Mutating an antibody Fv against a DUF3263 domain-containing protein

Target, the DUF3263 domain-containing protein of Galactobacter valiniphilus: METGEEPVAEARDTPLTPTEQKMLRLESRPFKYAGAKQEAIRALLNLSSAVYYQRLNRLIDSEAAEAFDPQLVRRLRASRPAPLAASSTPVRRSLPGPDTEHEES

Starting Fv, numbered sequentially along each chain: VH: QVQLLESGAVLARPGTSVKISCKASGFTITYFEMHWVKQRPGQGLEWIGGNNLADGDIMYDPKFQGRVTITADTSTSTVFMELSSLRSEDTAVYYCARELVQYFDYWGQGTLVTVSS VL: DIQMTQSPSSLSASVGDRVTITCKASQDISGELSWYQQKPEKAPKSLIYYATILEDGVPSRFSGSGSGTDYTLTISSLQPEDFATYYCLQNYGDLLTFGGGTKVEIK

Computed backbone of the complex, before any changes:
């Protein structure tokens, strides 16, 4: 069970929490290895990768995140799977990790 | 629980070298950048250098370039700093530090090096 | 080479005072600045990273602000345990640079 479970409704209408700010700052930092990013997520936030990416995916849709770092948010949104109506890939991306995490299968 | 445990105090003569160690526990050292920081008695903090241990991408402050070598032994989870051609102004406490997302979140306890002529 | 000018080098203040410490970078560092507290005979301790984000366990009387070249650490109501030396660190460039430090003395 993760401590500090966020009470906000998917971070759409609220200011960024400290955890959400940490998430965006962590995404702005390059990681050479997926393992290094996993360790940083655990060390900074005490979250599993699965929970982290689930929350990140919702966070980058918020106005607060866009205001915090518009260029970062645009980049992160662009890296998500194509919308269902526009592609043959019917599911949203639910796998943990960035596009470089090809070992997640 | 992350811990950085440095080697013990050293008394050295001018012109010699010292190699100090920083043993890491609680994390994989190749996934973080590790840094060394100098502090002379009564003085401020001074960055010496640091590296990404996975690819050996080591940066040194120009003031130390050529006299300092940072290395690691991943099998023992230990980072080393060797400082050569010691001078009296090298008398200082030397800290190792772990970098997490562009700040130092854990520090060793410090190693006093005394260079006595 | 990014130079960090920290001021003041020392100050004396009473418990309850508001204290401000500044760091000025020789170029824009885009908020990639952290603050550390060091007590005598101890290793430094992280207070704030990315200019404004408080490290877990640091009291809320500490805050960071600033952007570009100018950054500030504020202690809103100084406590006896805040007697220490404070340092900023920039990690924007390939070479990291500490500010010169600010010694805070309790009157």
């Amino acid at each position: 069970m993760e401590t500090g479970e966020e009470p906000v409704a998917e971070a759409r209408d609220t200011p960024l929490t400290p955890t959400e700010q940490k998430m965006l700052r962590l995404e702005s930092r390059p990681f050479k290895y997926a393992g290094a990013k996993q360790e940083a997520i655990r060390a900074l936030l005490n979250l599993s990768s699965a929970v982290y990416y689930q929350r990140l995916n919702r966070l980058i849709d918020s106005e607060a995140a866009e205001a915090f770092d518009p260029q970062l948010v645009r980049r992160l949104r662009a890296s998500r799977p194509a919308p269902l109506a526009a592609s043959s890939t019917p599911v949203r991306r639910s796998l943990p990790g960035p596009d470089t995490e090809h070992e997640e299968s | 629980q992350v811990q950085l445990l440095e080697s013990g105090a050293v008394l050295a003569r001018p012109g010699t070298s010292v190699k100090i160690s920083c043993k890491a526990s609680g994390f994989t050292i190749t996934y973080f950048e590790m840094h060394w920081v100098k502090q002379r008695p009564g003085q401020g903090l001074e960055w010496i250098g640091g590296n990404n241990l996975a690819d050996g991408d080591i940066m040194y402050d120009p003031k130390f370039q050529g006299r300092v070598t940072i290395t690691a032994d991943t099998s023992t989870s230990t980072v080393f700093m060797e400082l050569s051609s010691l001078r009296s102004e090298d008398t200082a406490v030397y800290y190792c530090a772990r970098e997490l997302v562009q700040y130092f979140d854990y520090w060793g306890q410090g190693t006093l090096v005394t260079v006595s002529s | 080479d990014i130079q960090m000018t920290q001021s003041p080098s020392s100050l004396s203040a009473s418990v309850g005072d508001r204290v401000t410490i500044t760091c000025k970078a020789s170029q824009d560092i885009s908020g990639e600045l952290s603050w550390y507290q060091q007590k005598p005979e101890k290793a430094p301790k992280s207070l704030i990273y990315y200019a404004t984000i408080l490290e877990d366990g640091v009291p809320s009387r500490f805050s960071g602000s600033g952007s570009g070249t100018d950054y500030t650490l504020t202690i809103s109501s100084l406590q006896p345990e805040d007697f220490a030396t404070y340092y900023c660190l920039q990690n924007y460039g390939d070479l990291l640079t500490f500010g010169g430090g600010t010694k805070v003395e309790i009157k």

Nothing was measured in the laboratory; all structures and effects on binding are model predictions.

1. Mutating light-chain framework residue Tyr49 to Ser gave a mutant that far outperformed the starting Fv in silico. The starting Fv could not be placed reliably on the target, whereas the mutant could, with Ser49 just grazing target Lys22. So faint a contact suggests that removing the ring made room for neighboring residues to settle against the target. This mutant became the working design.

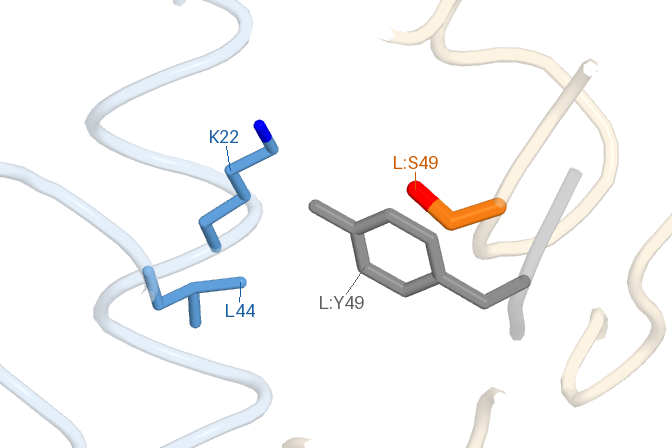
Light-chain Tyr49 to Ser near target Lys22 and Leu44, with the old side chain gray, the new one orange and target residues blue. Throughout, dashed lines are the polar contacts of just the one model drawn; only those that persist from model to model count as bonds in the text.

2. Heavy-chain Val101 to Leu, in CDR-H3, was predicted to be strongly deleterious. Both side chains rested against target Leu26, Arg29 and Leu44, and heavy-chain Tyr31 gained contact with target Glu39. However, target Arg25 lost its backbone hydrogen bond with light-chain Ser30 and its salt bridge with light-chain Glu32, while light-chain Tyr50 left target Lys22. The longer leucine probably pushed the light chain out of position. Val101 was kept.

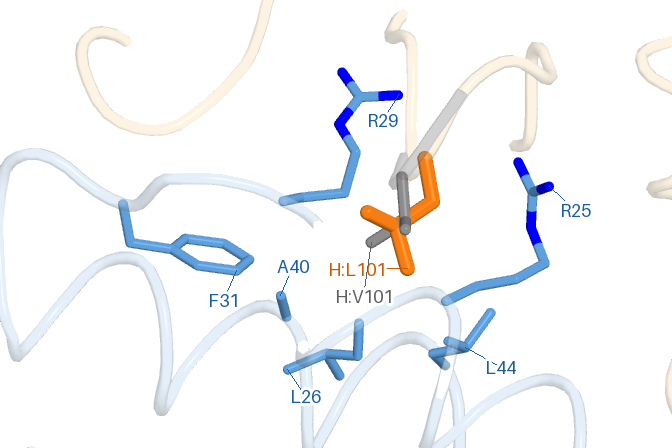
Heavy-chain Val101 to Leu among target Leu26, Arg29 and Leu44.

3. Heavy-chain Asp55 to Tyr together with Val101 to Ser ranked far worse than the working design, and no dependable complex emerged. Asp55, in CDR-H2, had formed a salt bridge with target Lys32, which tyrosine cannot make. Serine offers little of the nonpolar surface that Val101 had presented to target Leu26 and Leu44. Either loss could have been responsible.

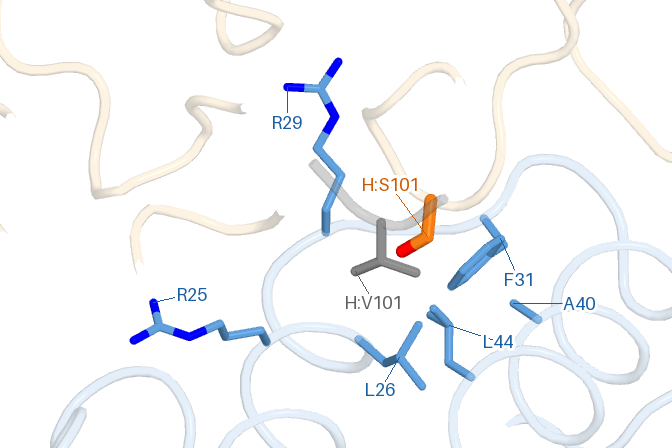
Heavy-chain Val101 to Ser among target Leu26, Arg29 and Leu44.

4. With light-chain Tyr50 changed to Glu in CDR-L2, the Fv was much less likely to bind, by the model. The ring had lain against target Lys22 and Arg25; the mutant had no reliable placement. Although glutamate complements their charge, these long side chains apparently favored a broad aromatic surface to lie along.

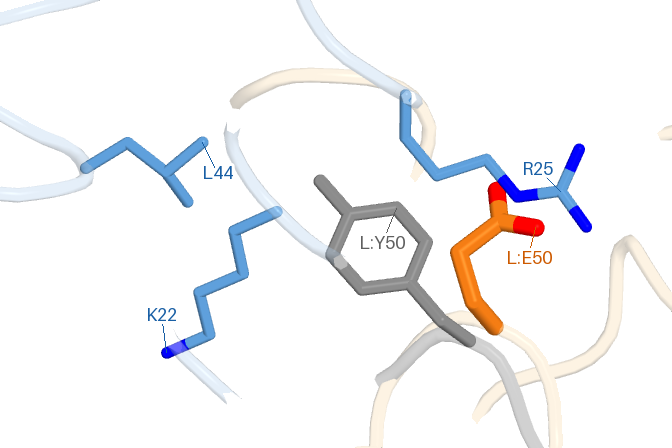
Light-chain Tyr50 to Glu beside target Lys22 and Arg25.

5. Heavy-chain Asp55 to Asn underperformed by a wide margin in silico. Asp55 had both touched target Lys32 and paired with its charge, and the mutant's position on the target was uncertain. Because asparagine keeps roughly the same shape but is neutral, the negative charge probably mattered in this design. Asp55 stayed.

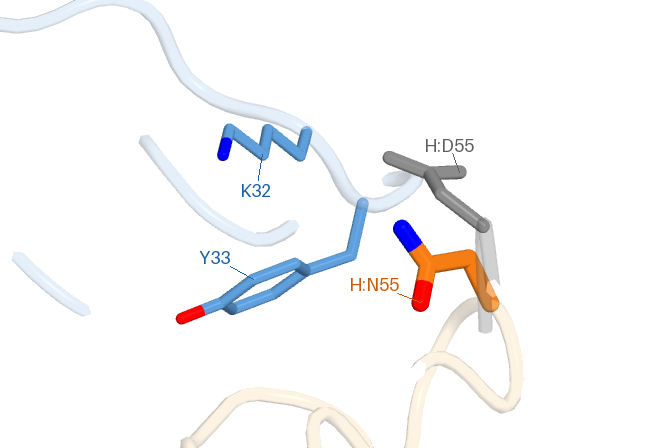
Heavy-chain Asp55 to Asn near target Lys32 and Tyr33.

6. The heavy-chain mutations Glu33 to Ala, Arg98 to Ser and Tyr103 to Asp were jointly predicted to be highly deleterious. Glu33, in CDR-H1, had formed a salt bridge with target Arg29. In CDR-H3, Arg98 had brushed target Ala43 and Tyr103 had leaned on target Leu44. The mutant gave no trustworthy complex. Removing an ion pair and putting a charge beside a leucine were both plausible causes.

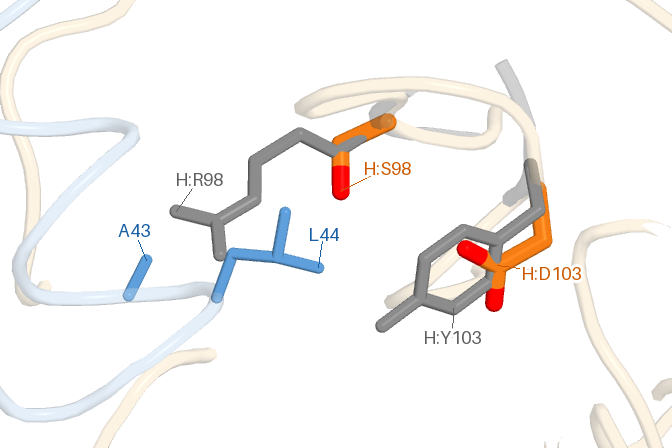
Heavy-chain Tyr103 to Asp and Arg98 to Ser near target Ala43 and Leu44, with the mutant overlaid on the earlier design's pose.

7. Combining heavy-chain Tyr31 to His, Glu99 to Gly and Tyr103 to Phe produced a mutant that ranked far worse and could not be docked with confidence. Tyr31, in CDR-H1, had covered target Tyr33, Gly35 and Ala36, and Glu99, in CDR-H3, had paired with target Arg29. Histidine offers a smaller ring, and glycine removes the charge while loosening the loop. Phenylalanine preserves the ring that had met target Leu44, making it the mildest change chemically, though the effects were not separated.

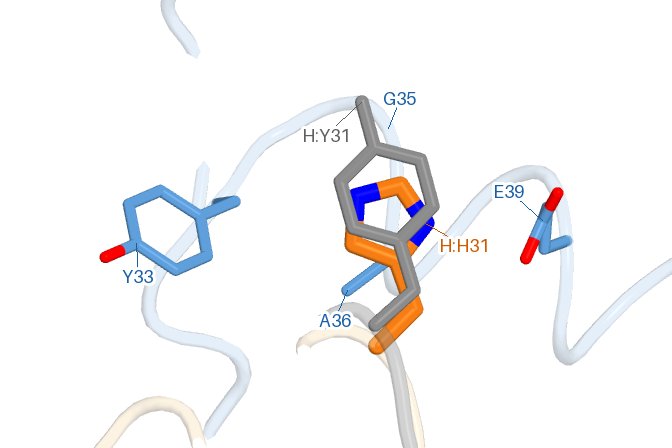
Heavy-chain Tyr31 to His beside target Tyr33, Gly35, Ala36 and Glu39.

8. Heavy-chain Tyr31 to Asp and Phe32 to Trp, with light-chain Ile53 to Ala, made binding much less likely, by the model. Phe32 had rested on target Glu39, and Ile53, in CDR-L2, on target Pro18, Gln21 and Lys22. The mutant's contacts could not be established. Aspartate may have been repelled by target Glu39, tryptophan may have been too bulky, or alanine too short.

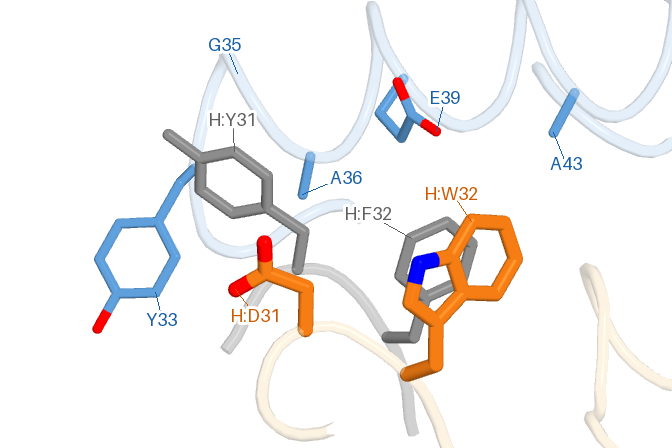
Heavy-chain Tyr31 to Asp and Phe32 to Trp near target Tyr33, Ala36 and Glu39.

9. A mutant carrying heavy-chain Phe32 to Tyr, heavy-chain Asp55 to Ser and light-chain Tyr50 to Ser greatly underperformed in silico, and its docking was unresolved. It lacked both the charge facing target Lys32 and the ring against target Lys22 and Arg25, as mutants 5 and 4 had separately. The added hydroxyl near target Glu39 could therefore not be judged.

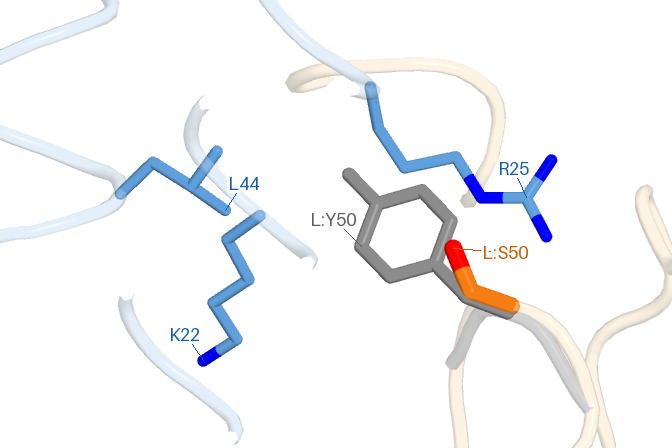
Light-chain Tyr50 to Ser near target Lys22 and Arg25, with the mutant overlaid on the earlier design's pose.

10. Heavy-chain Thr30 to Lys with Leu53 to Gln was predicted to be beneficial. Neither original residue had made persistent contact with the target. Lys30, in CDR-H1, now reached target Tyr33, while Gln53, in CDR-H2, lay against target Phe31 and Ala36 and formed a backbone-to-backbone hydrogen bond with target Lys32. Heavy-chain Asp55 also gained a backbone hydrogen bond with that lysine. The long polar side chains may have helped seat the heavy chain along this target loop, and both entered the working design.

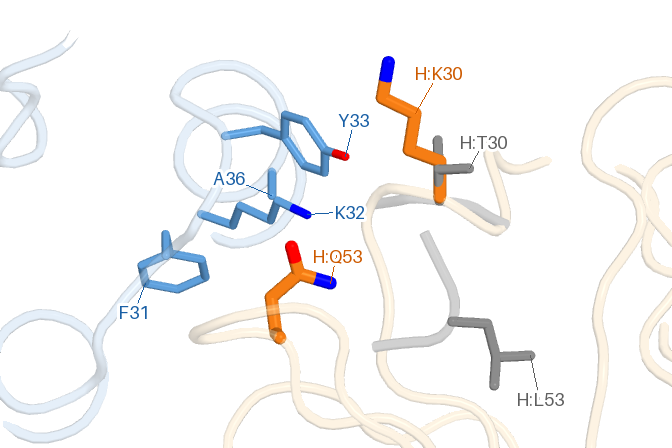
Heavy-chain Leu53 to Gln and Thr30 to Lys near target Phe31, Lys32, Tyr33 and Ala36, with the old binder overlaid on the new pose.

11. Heavy-chain Lys30 to Met, Gln53 to Leu and Arg98 to Tyr together ranked far worse, leaving no credible pose. The mutations replaced the polar residues facing target Phe31 through Ala36 and put a ring where Arg98 had skimmed target Ala43. Leu53 had been compatible with docking earlier, so that reversion alone seemed an incomplete explanation.

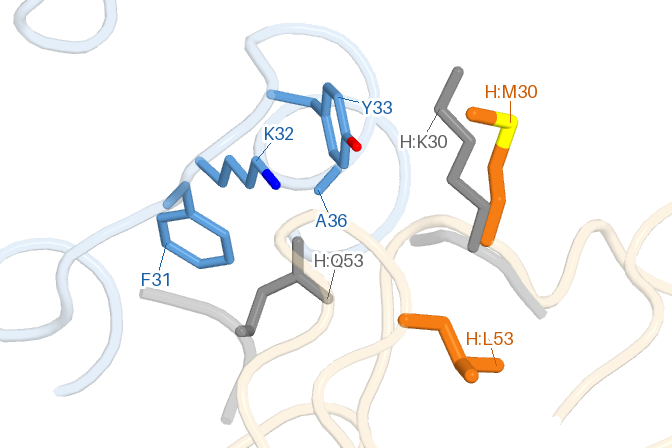
Heavy-chain Gln53 to Leu and Lys30 to Met near target Phe31, Tyr33 and Ala36, with the mutant overlaid on the earlier design's pose.

12. Heavy-chain Tyr31 to Val plus Gln53 to Ile left the Fv much less likely to bind, by the model. Val31 touched target Ala36 and Glu39 but missed target Tyr33 and Gly35, and Ile53 retained none of glutamine's contacts. Heavy-chain Ala54 lost target Pro30. Heavy-chain Asp55 exchanged its backbone hydrogen bond with target Lys32 for a salt bridge and gained a hydrogen bond to target Tyr33. These gains evidently did not offset the poorer coverage by the two branched side chains.

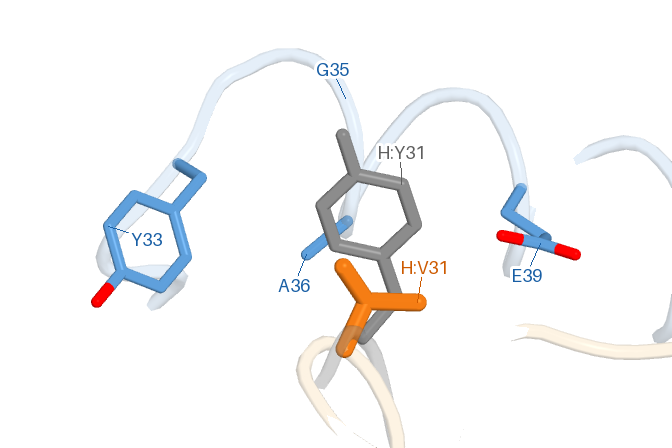
Heavy-chain Tyr31 to Val beside target Tyr33, Gly35, Ala36 and Glu39.

13. Heavy-chain Phe32 to Arg with light-chain Asn91 to Glu was predicted to be strongly deleterious. Arg32 replaced the ring's contact with target Glu39 by a salt bridge. In CDR-L3, Asn91 had grazed target Arg29, but Glu91 found no lasting partner, and light-chain Glu32 lost its salt bridge with target Arg25. The new ion pair apparently could not make up for these losses, and neither mutation was kept.

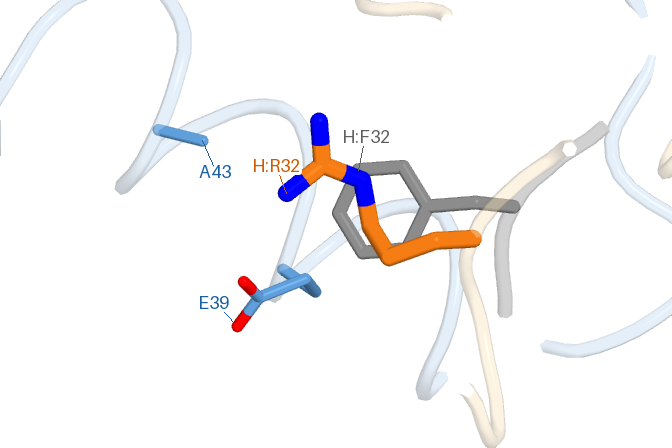
Heavy-chain Phe32 to Arg near target Glu39 and Ala43.

14. Heavy-chain Gly56 to Tyr, Gln102 to Arg and Tyr103 to Phe together outperformed the working design in silico. Tyr56, in CDR-H2, lay against target Lys32, which glycine had scarcely reached. Arg102 touched target Arg29 more lightly than glutamine had, and Phe103 kept the contact with target Leu44. Heavy-chain Tyr31 gained target Glu39, and light-chain Glu32 nestled against target Arg25. Meanwhile, heavy-chain Lys30 left target Tyr33, and heavy-chain Gln53 lost target Ala36 and its hydrogen bond with target Lys32. The new ring along the lysine may have helped, but no mutation was isolated. All three were carried forward.

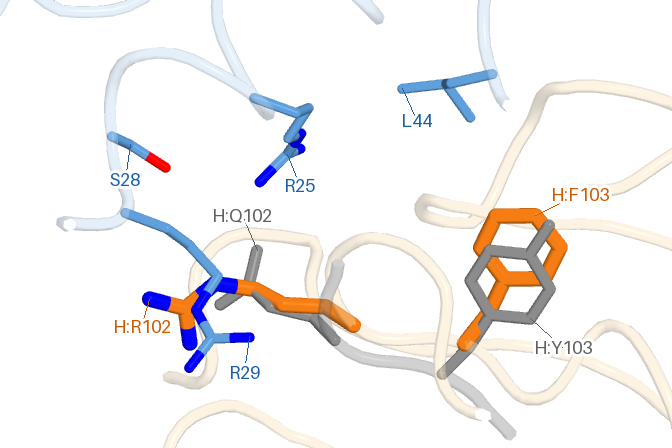
Heavy-chain Gln102 to Arg and Tyr103 to Phe near target Arg25, Arg29 and Leu44.

15. Light-chain Asn91 to Phe ranked worse than the working design. Neither side chain made sustained contact with the target in this background, so the contacts did not explain the decline. Asn91 was retained.

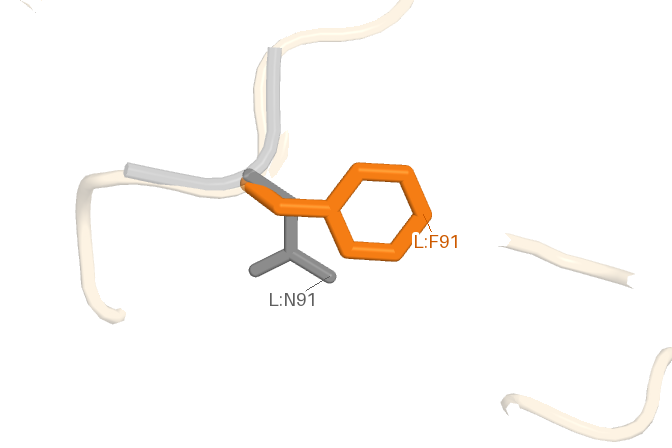
Light-chain Asn91 to Phe, with no target residue close enough to be drawn.

16. Light-chain Ser49 to Tyr combined with Asn91 to Phe greatly underperformed in silico. Phe91 again stayed clear of the target. Tyr49 pressed against target Lys22 and Leu44, where serine had only brushed Lys22, but light-chain Ser30 and Glu32 lost their hold on target Arg25. The drop exceeded that for Phe91 alone, suggesting that the ring at position 49 wedged the light chain away from this arginine.

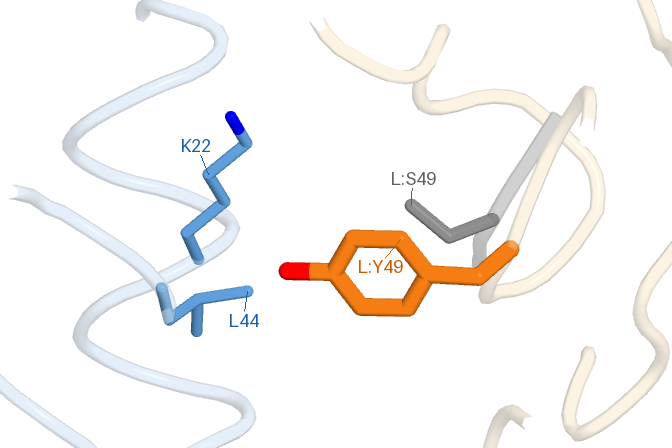
Light-chain Ser49 to Tyr beside target Lys22 and Leu44.

Mutant 14 was the best design overall, ranking far better than the start, with a confidently modelled interface. It carried light-chain Ser49 and heavy-chain Lys30, Gln53, Tyr56, Arg102 and Phe103.

Final sequence: VH: QVQLLESGAVLARPGTSVKISCKASGFTIKYFEMHWVKQRPGQGLEWIGGNNQADYDIMYDPKFQGRVTITADTSTSTVFMELSSLRSEDTAVYYCARELVRFFDYWGQGTLVTVSS VL: DIQMTQSPSSLSASVGDRVTITCKASQDISGELSWYQQKPEKAPKSLISYATILEDGVPSRFSGSGSGTDYTLTISSLQPEDFATYYCLQNYGDLLTFGGGTKVEIK

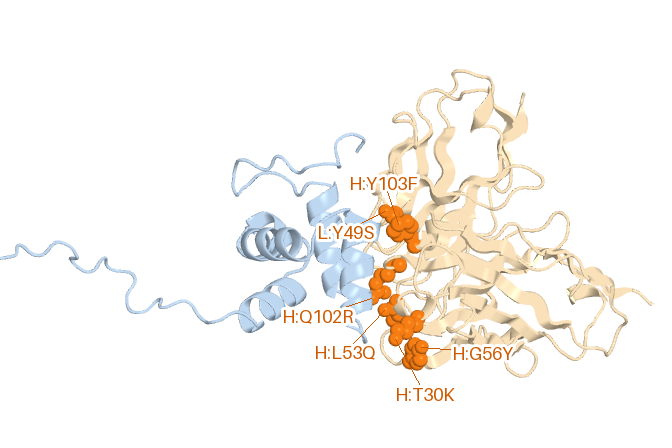
The final complex, with the target pale blue, the binder pale orange and side chains that differ from the start shown as orange spheres.

Against this target, the predictions favored a nonpolar CDR-H3 core. Heavy-chain Leu100 and Phe103 met the helical surface around target Leu44, with a compact valine at heavy-chain 101 fitting against target Leu26, Arg29 and Leu44. Aromatic residues suited the surroundings: heavy-chain Tyr31 and Phe32 over target Tyr33 to Glu39, heavy-chain Tyr56 along target Lys32, and light-chain Tyr50 along target Lys22 and Arg25. Light-chain Ile53 supplied nonpolar contact near target Pro18.

The model also favored acidic partners for the target's basic residues: heavy-chain Glu33 for Arg29, light-chain Glu32 for Arg25 with support from light-chain Ser30, and, at least in the earlier designs, heavy-chain Asp55 for Lys32. It disfavored extra bulk at light-chain 49 and 91 or heavy-chain 101, and trading the light-chain Tyr50 ring for a charge. Above all, new contacts were not predicted to pay off when they came at the cost of the light chain's hold on target Arg25.